The target is arsenate reductase (glutaredoxin) from Gammaproteobacteria.

Target sequence: MWTIYYNGDCSKSRAAREFLISNGIEFTTVNYLEGMLTADDIQALYTLIGGDLDAMVRTGEDEFKVIEGSWHSLSAPEKFIFIAENPRVLQRPIVSNGKKAVIARPTADLIAALID

Starting nanobody, numbered sequentially along the chain: QVQLVETGGGLVQTGGSLRLSCKASGRTSDVYIYGWFRQAPGKERDFVAKIIVVIGLTTYADSVKGRFTISRDNASNMVYLLMNNLKPEDTAVYYCAALERFKVNAYRAEDYDYWGQGTQVTVSS

In silico complex, binder last:
């Protein structure tokens, strides 16, 4: 089913949610900064997005800056754990229809790719 | 479970050096971060230094940068704090700490899962 990975302080997250509502799409909301996504959850999102882990991180966050010089030396499993344990680094919003996911940046219009 | 035991504290003159040791035992393969904290009388435990095991990255409190060095010997599960150019303000009980999470902004005592008993460092004028 449809899911939005959401931060209410982010204008792009709010725009993505409005896109889903205006298109009559039922969805669940994951407030990922409050809920604890596991490394397995991050891996599942990585797969649904099509395997671009660099796109899934916010390089401007203080937590990312700590390890940015070592990012490319971490294995994919280590990167999943890092994102799960430092959730502010997760790029948002992410919208999934259960089969695919998109990062709805720079615009919510990218969600249209998930509509049959 | 992880057990931590500090040694190497003592009395030293201003400008002197000490090396603290922390022996880690138990399920140490699960540890992502080792840290050193210190607690002066009447104060909270303050961050001194940490090392992120998987990448070897070290981080220091501003007050100790350039004077203190954290290091780890993987074979012996020893964590060290080499303290040079010691000052009376460095007088404190020093604690070794371990964290089983890859939480890189772990600068507060409450971020850490396991603690040693501490070792006293006293720096005389």

All structures and changes in binding described here are computed predictions, not laboratory measurements.

## Mutant 1: Ile52Tyr/Arg101His

The starting nanobody is our baseline. Its Ile52, in CDR2, grazes the target's Val66 and Ile67, while its Arg101, in CDR3, rests against the target's Glu85. Swapped into the baseline, Ile52Tyr/Arg101His is predicted to impair binding severely.

The mutant has no dependable placement on the target, so its contacts cannot be read. Tyrosine may be too bulky, and histidine lacks arginine's reach and reliable positive charge, but either change could be responsible.

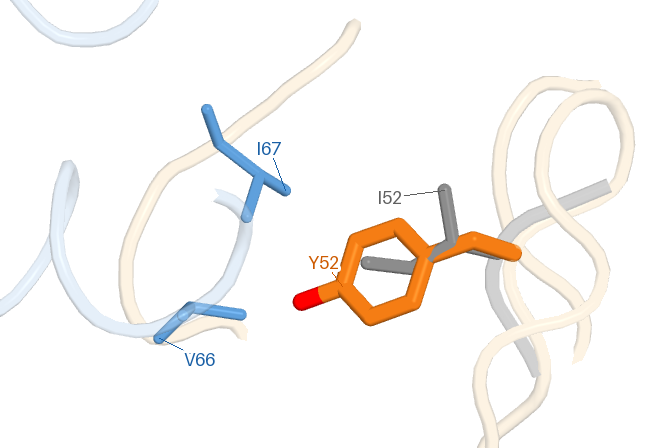
Ile52Tyr laid onto the baseline's pose near target Val66 and Ile67, with the old side chain gray, the new one orange and target residues blue. The close-ups each come from a single predicted structure, whose polar contacts are dashed; the text follows the consensus of the predictions, so the two can differ.

## Mutant 2: Tyr32Phe/Val54Arg

The binder's Tyr32, in CDR1, only brushes the target's Ile81, and Val54, in CDR2, sits against the target's Leu74. The predicted grip of the Tyr32Phe/Val54Arg variant loosens drastically.

Again the pose is uncertain. I suspect the long, charged arginine beside a hydrophobic leucine more than the loss of a peripheral hydroxyl, though the pair cannot settle that.

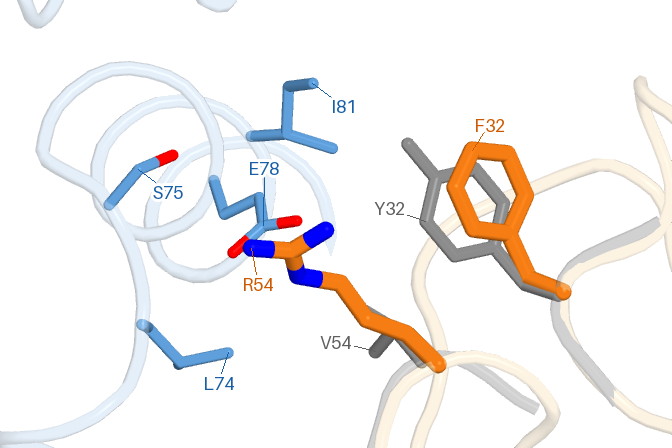
Val54Arg and Tyr32Phe laid onto the baseline's pose, with target Leu74, Ser75, Glu78 and Ile81.

## Mutant 3: Ile55Ser

Ile55, in the binder's CDR2, lies against the target's helical Ile67 and the loop residue Ser70. Due to Ile55Ser, the modelled interaction is badly undermined.

No convincing complex emerges, and here a single change is responsible. Serine is small and polar, so it probably gives up nonpolar packing that helps seat CDR2.

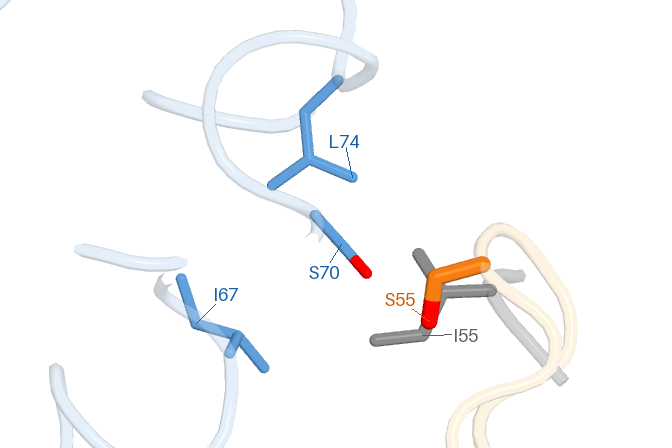
Ile55Ser with target Ile67, Ser70 and Leu74.

## Mutant 4: Ile55Trp/Phe102Ile

The binder's Ile55 starts against target Ile67 and Ser70. Its Phe102, in CDR3, nestles among target Leu74, Ile81, Phe82 and Glu85, with a backbone hydrogen bond to Asn86. Ile55Trp/Phe102Ile, compared with the baseline, is predicted to reduce affinity sharply.

This mutant also lacks a trustworthy pose. Both replacements are hydrophobic, which suggests that shape matters too: tryptophan may crowd its site, or isoleucine may fail to fill the space of a flat ring.

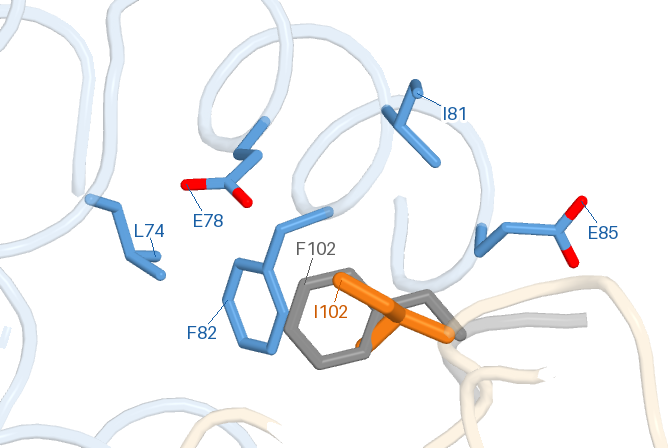
Phe102Ile with target Leu74, Glu78, Ile81, Phe82 and Glu85.

## Mutant 5: Arg101Thr

The binder's Arg101 leans on the target's acidic Glu85. Carrying Arg101Thr, the binder forms a predicted interaction that is weaker than that of the baseline.

Threonine still contacts Glu85, and the binder's Tyr32 now settles against target Ile81, but that does not compensate. The likely loss is the positive charge beside the glutamate, which may also have contributed in the histidine mutant.

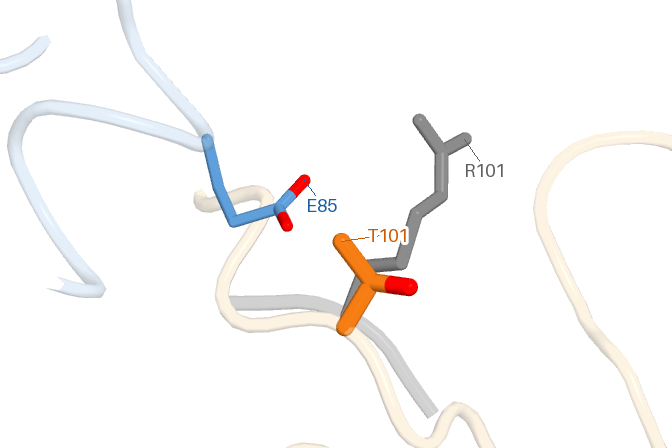
Arg101Thr with target Glu85.

## Mutant 6: Ile55Val/Lys103His

The binder's Ile55 contacts target Ile67 and Ser70, whereas Lys103, in CDR3, just skims target Glu85 and Asn86. Under Ile55Val/Lys103His, predicted binding is essentially unaffected, and the baseline stays.

Valine keeps Ser70 and trades Ile67 for Leu74, while histidine is as peripheral as the lysine was. Unlike serine, valine preserves a branched, nonpolar side chain, which seems sufficient at position 55.

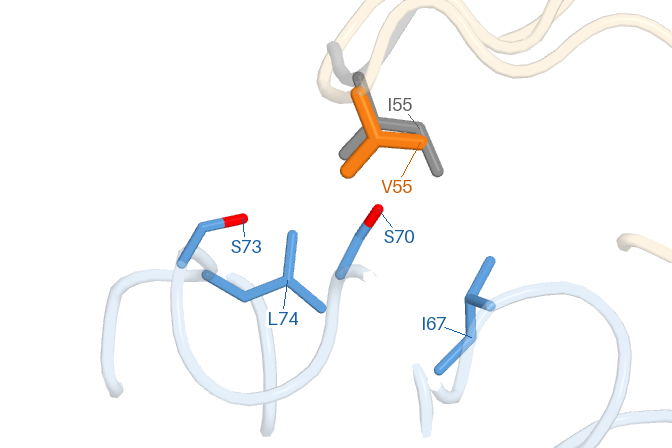
Ile55Val with target Ile67, Ser70, Ser73 and Leu74.

## Mutant 7: Asn105Leu

Asn105, in the binder's CDR3, lies against the target's helical Glu63 and hydrogen-bonds to it. Swapped into the baseline, the Asn105Leu change boosts predicted binding, and this mutant becomes the new baseline.

Leucine gives up the hydrogen bond but stays against Glu63. A surface hydrogen bond competes with water and can be worth little, so a similarly sized nonpolar group covering the glutamate's methylenes may be the better bargain.

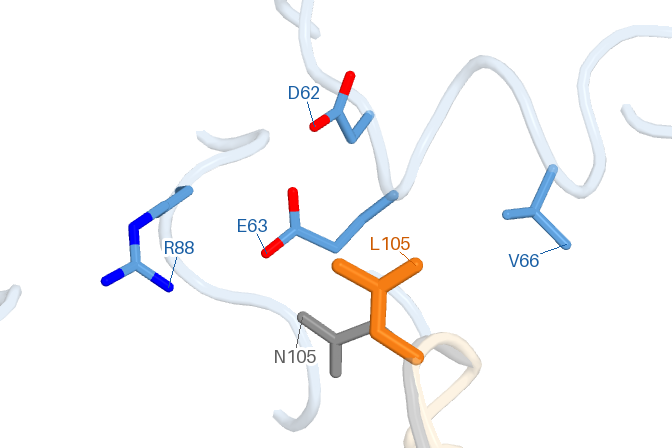
Asn105Leu with target Asp62, Glu63, Val66 and Arg88.

## Mutant 8: Ile55Ser

This change returns, now with Leu105 in the binder, where Ile55 touches target Ile67, Ser70 and Leu74. The modelled grip of the Ile55Ser variant loosens greatly.

This time there is a pose to inspect. Serine makes only glancing contact with Ser70, and the binder's Leu57 comes away from target Val66. That supports the idea that a nonpolar side chain at 55 holds the neighboring stretch of CDR2 in place.

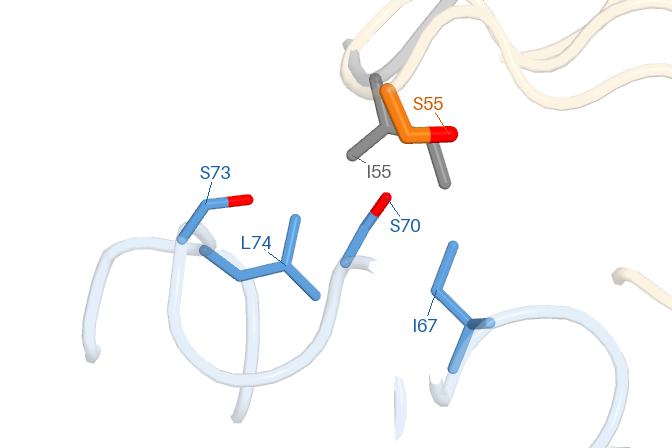
Ile55Ser with target Ile67, Ser70, Ser73 and Leu74.

## Mutant 9: Lys103Leu/Tyr107Phe

In the binder's CDR3, Lys103 sits at the fringe of target Glu85 and Asn86, and Tyr107 has no persistent target contact. With Lys103Leu/Tyr107Phe, the predicted interaction is largely undisturbed, and neither change is kept.

Leucine remains at the fringe, and phenylalanine stays clear of the target. Apparently neither the lysine's charge nor the tyrosine's hydroxyl contributes much.

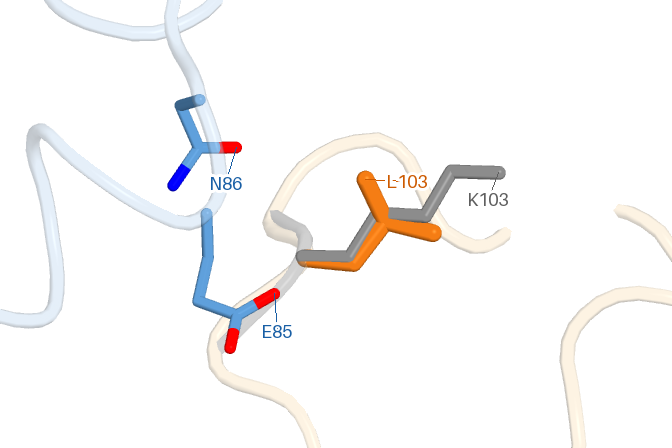
Lys103Leu with target Glu85 and Asn86.

## Mutant 10: Arg101Asn/Leu105Tyr

In the current baseline, the binder's Arg101 both contacts target Glu85 and forms a salt bridge with it, while Leu105 rests on target Glu63. Arg101Asn/Leu105Tyr, compared with the baseline, is predicted to cut affinity steeply.

The complex cannot be placed with confidence. Neutral asparagine cannot make the salt bridge, consistent with the cost of threonine here. Tyrosine may also be too large at 105, but its share is unknown.

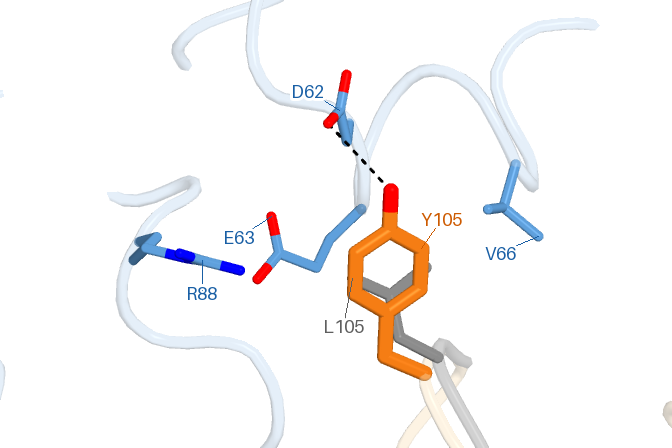
Leu105Tyr with target Asp62, Glu63, Val66 and Arg88.

## Mutant 11: Phe102Met

The ring of binder Phe102 lies among target Leu74, Ile81, Phe82 and Glu85, and its backbone bonds to Asn86. Carrying Phe102Met, the binder forms a modelled interaction far weaker than that of the baseline.

Methionine retains the backbone hydrogen bond and most of those neighbors but loses Leu74, as does the binder's Val54. A flexible chain probably cannot span this hydrophobic patch as the broad, rigid ring does.

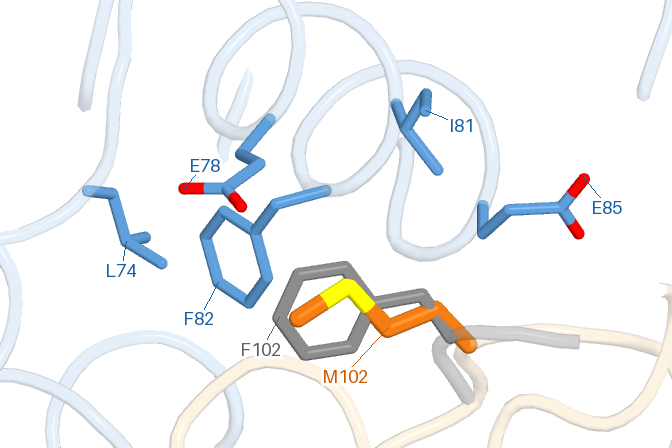
Phe102Met with target Leu74, Glu78, Ile81, Phe82 and Glu85.

## Mutant 12: Tyr107Arg

The binder's Tyr107 makes no lasting contact with the target. Under Tyr107Arg, predicted binding is worse.

Arginine makes none either, so the contacts do not explain the loss. Since phenylalanine was tolerated, an aromatic ring here may support the conformation of CDR3.

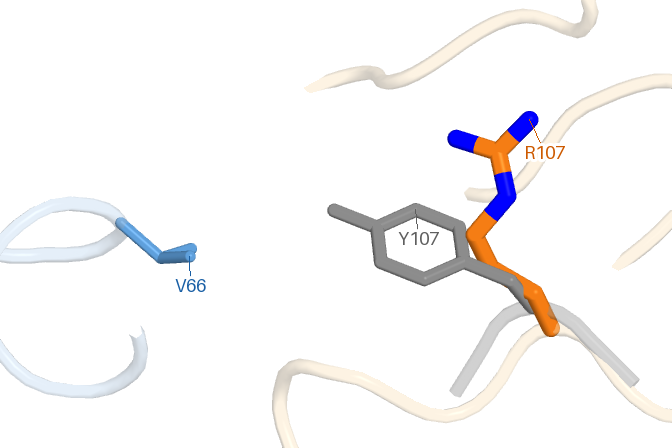
Tyr107Arg with target Val66.

## Mutant 13: Val54Glu/Phe102Tyr

The binder's Val54 now contacts target Leu74 and Glu78, while Phe102 occupies its patch of Leu74, Ile81, Phe82 and Glu85, its backbone bonded to Asn86. Swapped into the baseline, Val54Glu/Phe102Tyr is predicted to impair binding profoundly.

No reliable pose remains. The new glutamate could repel target Glu78, and the tyrosine could push a hydroxyl into a largely nonpolar site. Either might be enough.

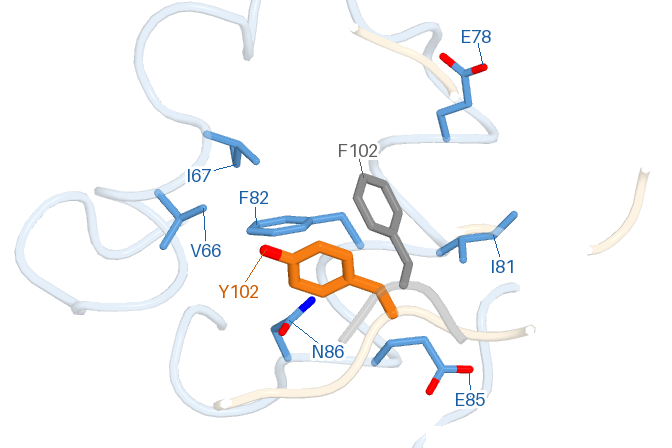
Phe102Tyr laid onto the baseline's pose, with target Val66, Ile67, Glu78, Ile81, Phe82, Glu85 and Asn86.

## Mutant 14: Lys50Thr/Val54Leu

In the binder's CDR2, Lys50 has no regular target partner, and Val54 touches target Leu74 and Glu78. The predicted grip of the Lys50Thr/Val54Leu variant tightens, and both changes enter the baseline.

Thr50 also stays off the target, while Leu54 keeps Glu78 and lets go of Leu74. Over in CDR3, the binder's Leu105 gains contact with target Asp62 and Val66. The nanobody may be seating slightly differently, although I cannot assign that to either change alone.

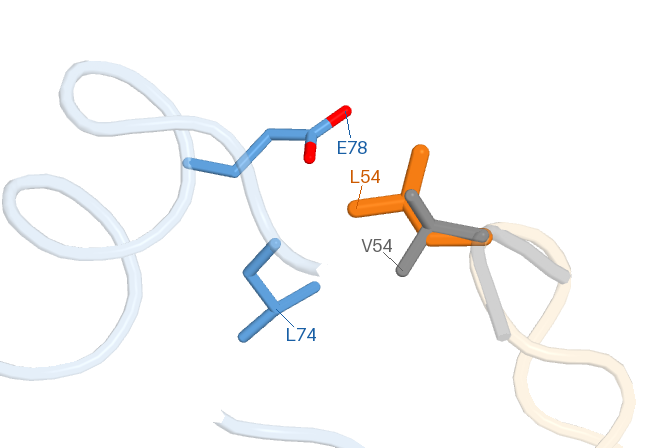
Val54Leu with target Leu74 and Glu78.

## Mutant 15: Leu57Val/Lys103Arg

The binder's Leu57, in CDR2, sits on target Val66, and Lys103 has only a marginal contact with target Glu85 and Asn86. Due to Leu57Val/Lys103Arg, the modelled interaction is reinforced, and both changes are carried forward.

The shorter Val57 merely brushes target Val66 and Ser70, but Arg103 hydrogen-bonds to the backbone of Glu85. Arginine's long reach and multiple donors could provide a bond that lysine, histidine and leucine did not. That is a plausible source of the gain, though the valine may contribute.

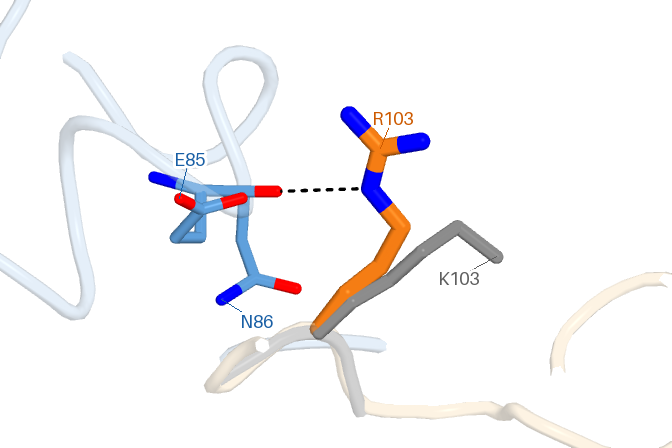
Lys103Arg with target Glu85 and Asn86.

## What this target wants

The best design overall is that last mutant, carrying Lys50Thr/Val54Leu/Leu57Val/Lys103Arg/Asn105Leu relative to the start. Its interface is confidently modelled, and its predicted binding is far better than the starting nanobody's.

Final sequence: QVQLVETGGGLVQTGGSLRLSCKASGRTSDVYIYGWFRQAPGKERDFVATIIVLIGVTTYADSVKGRFTISRDNASNMVYLLMNNLKPEDTAVYYCAALERFRVLAYRAEDYDYWGQGTQVTVSS

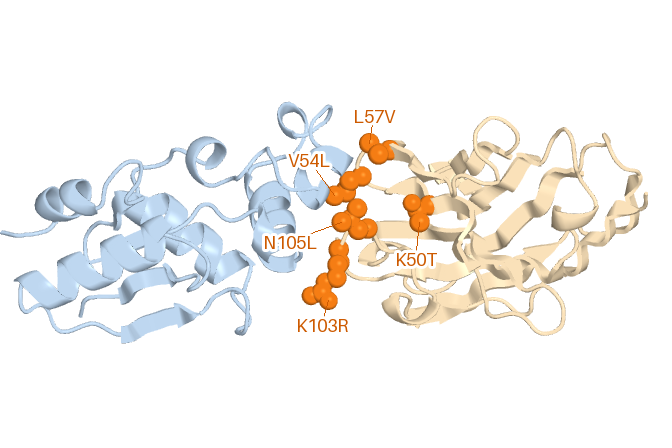
The final complex, with the target pale blue, the binder pale orange and side chains that differ from the start as orange spheres.

The predictions favor well-fitted nonpolar side chains on the target's helices and adjoining loop, with polar bonds around its Glu85 and Asn86. Binder position 102 wants phenylalanine, against target Leu74, Ile81 and Phe82. Position 55 wants isoleucine, or perhaps valine, near target Ile67, Ser70 and Leu74. The binder's Val104, never varied, covers target Glu63, Val66 and Phe82 and, like Phe102, bonds to Asn86 through its backbone.

Leucine is favored over asparagine at binder position 105, along target Asp62, Glu63 and Val66. Arginine at 101 supplies the salt bridge to target Glu85. Arg103, bonded to that glutamate's backbone, and Leu54, against target Glu78, also appear suitable, though each arrived with a second change.

The predictions argue against serine at binder position 55, methionine at 102, losing the charge at 101, and arginine in place of the ring at 107. On weaker evidence from paired changes, they also discourage either charge at 54, larger aromatics at 52, 55 or 105, and isoleucine or tyrosine at 102.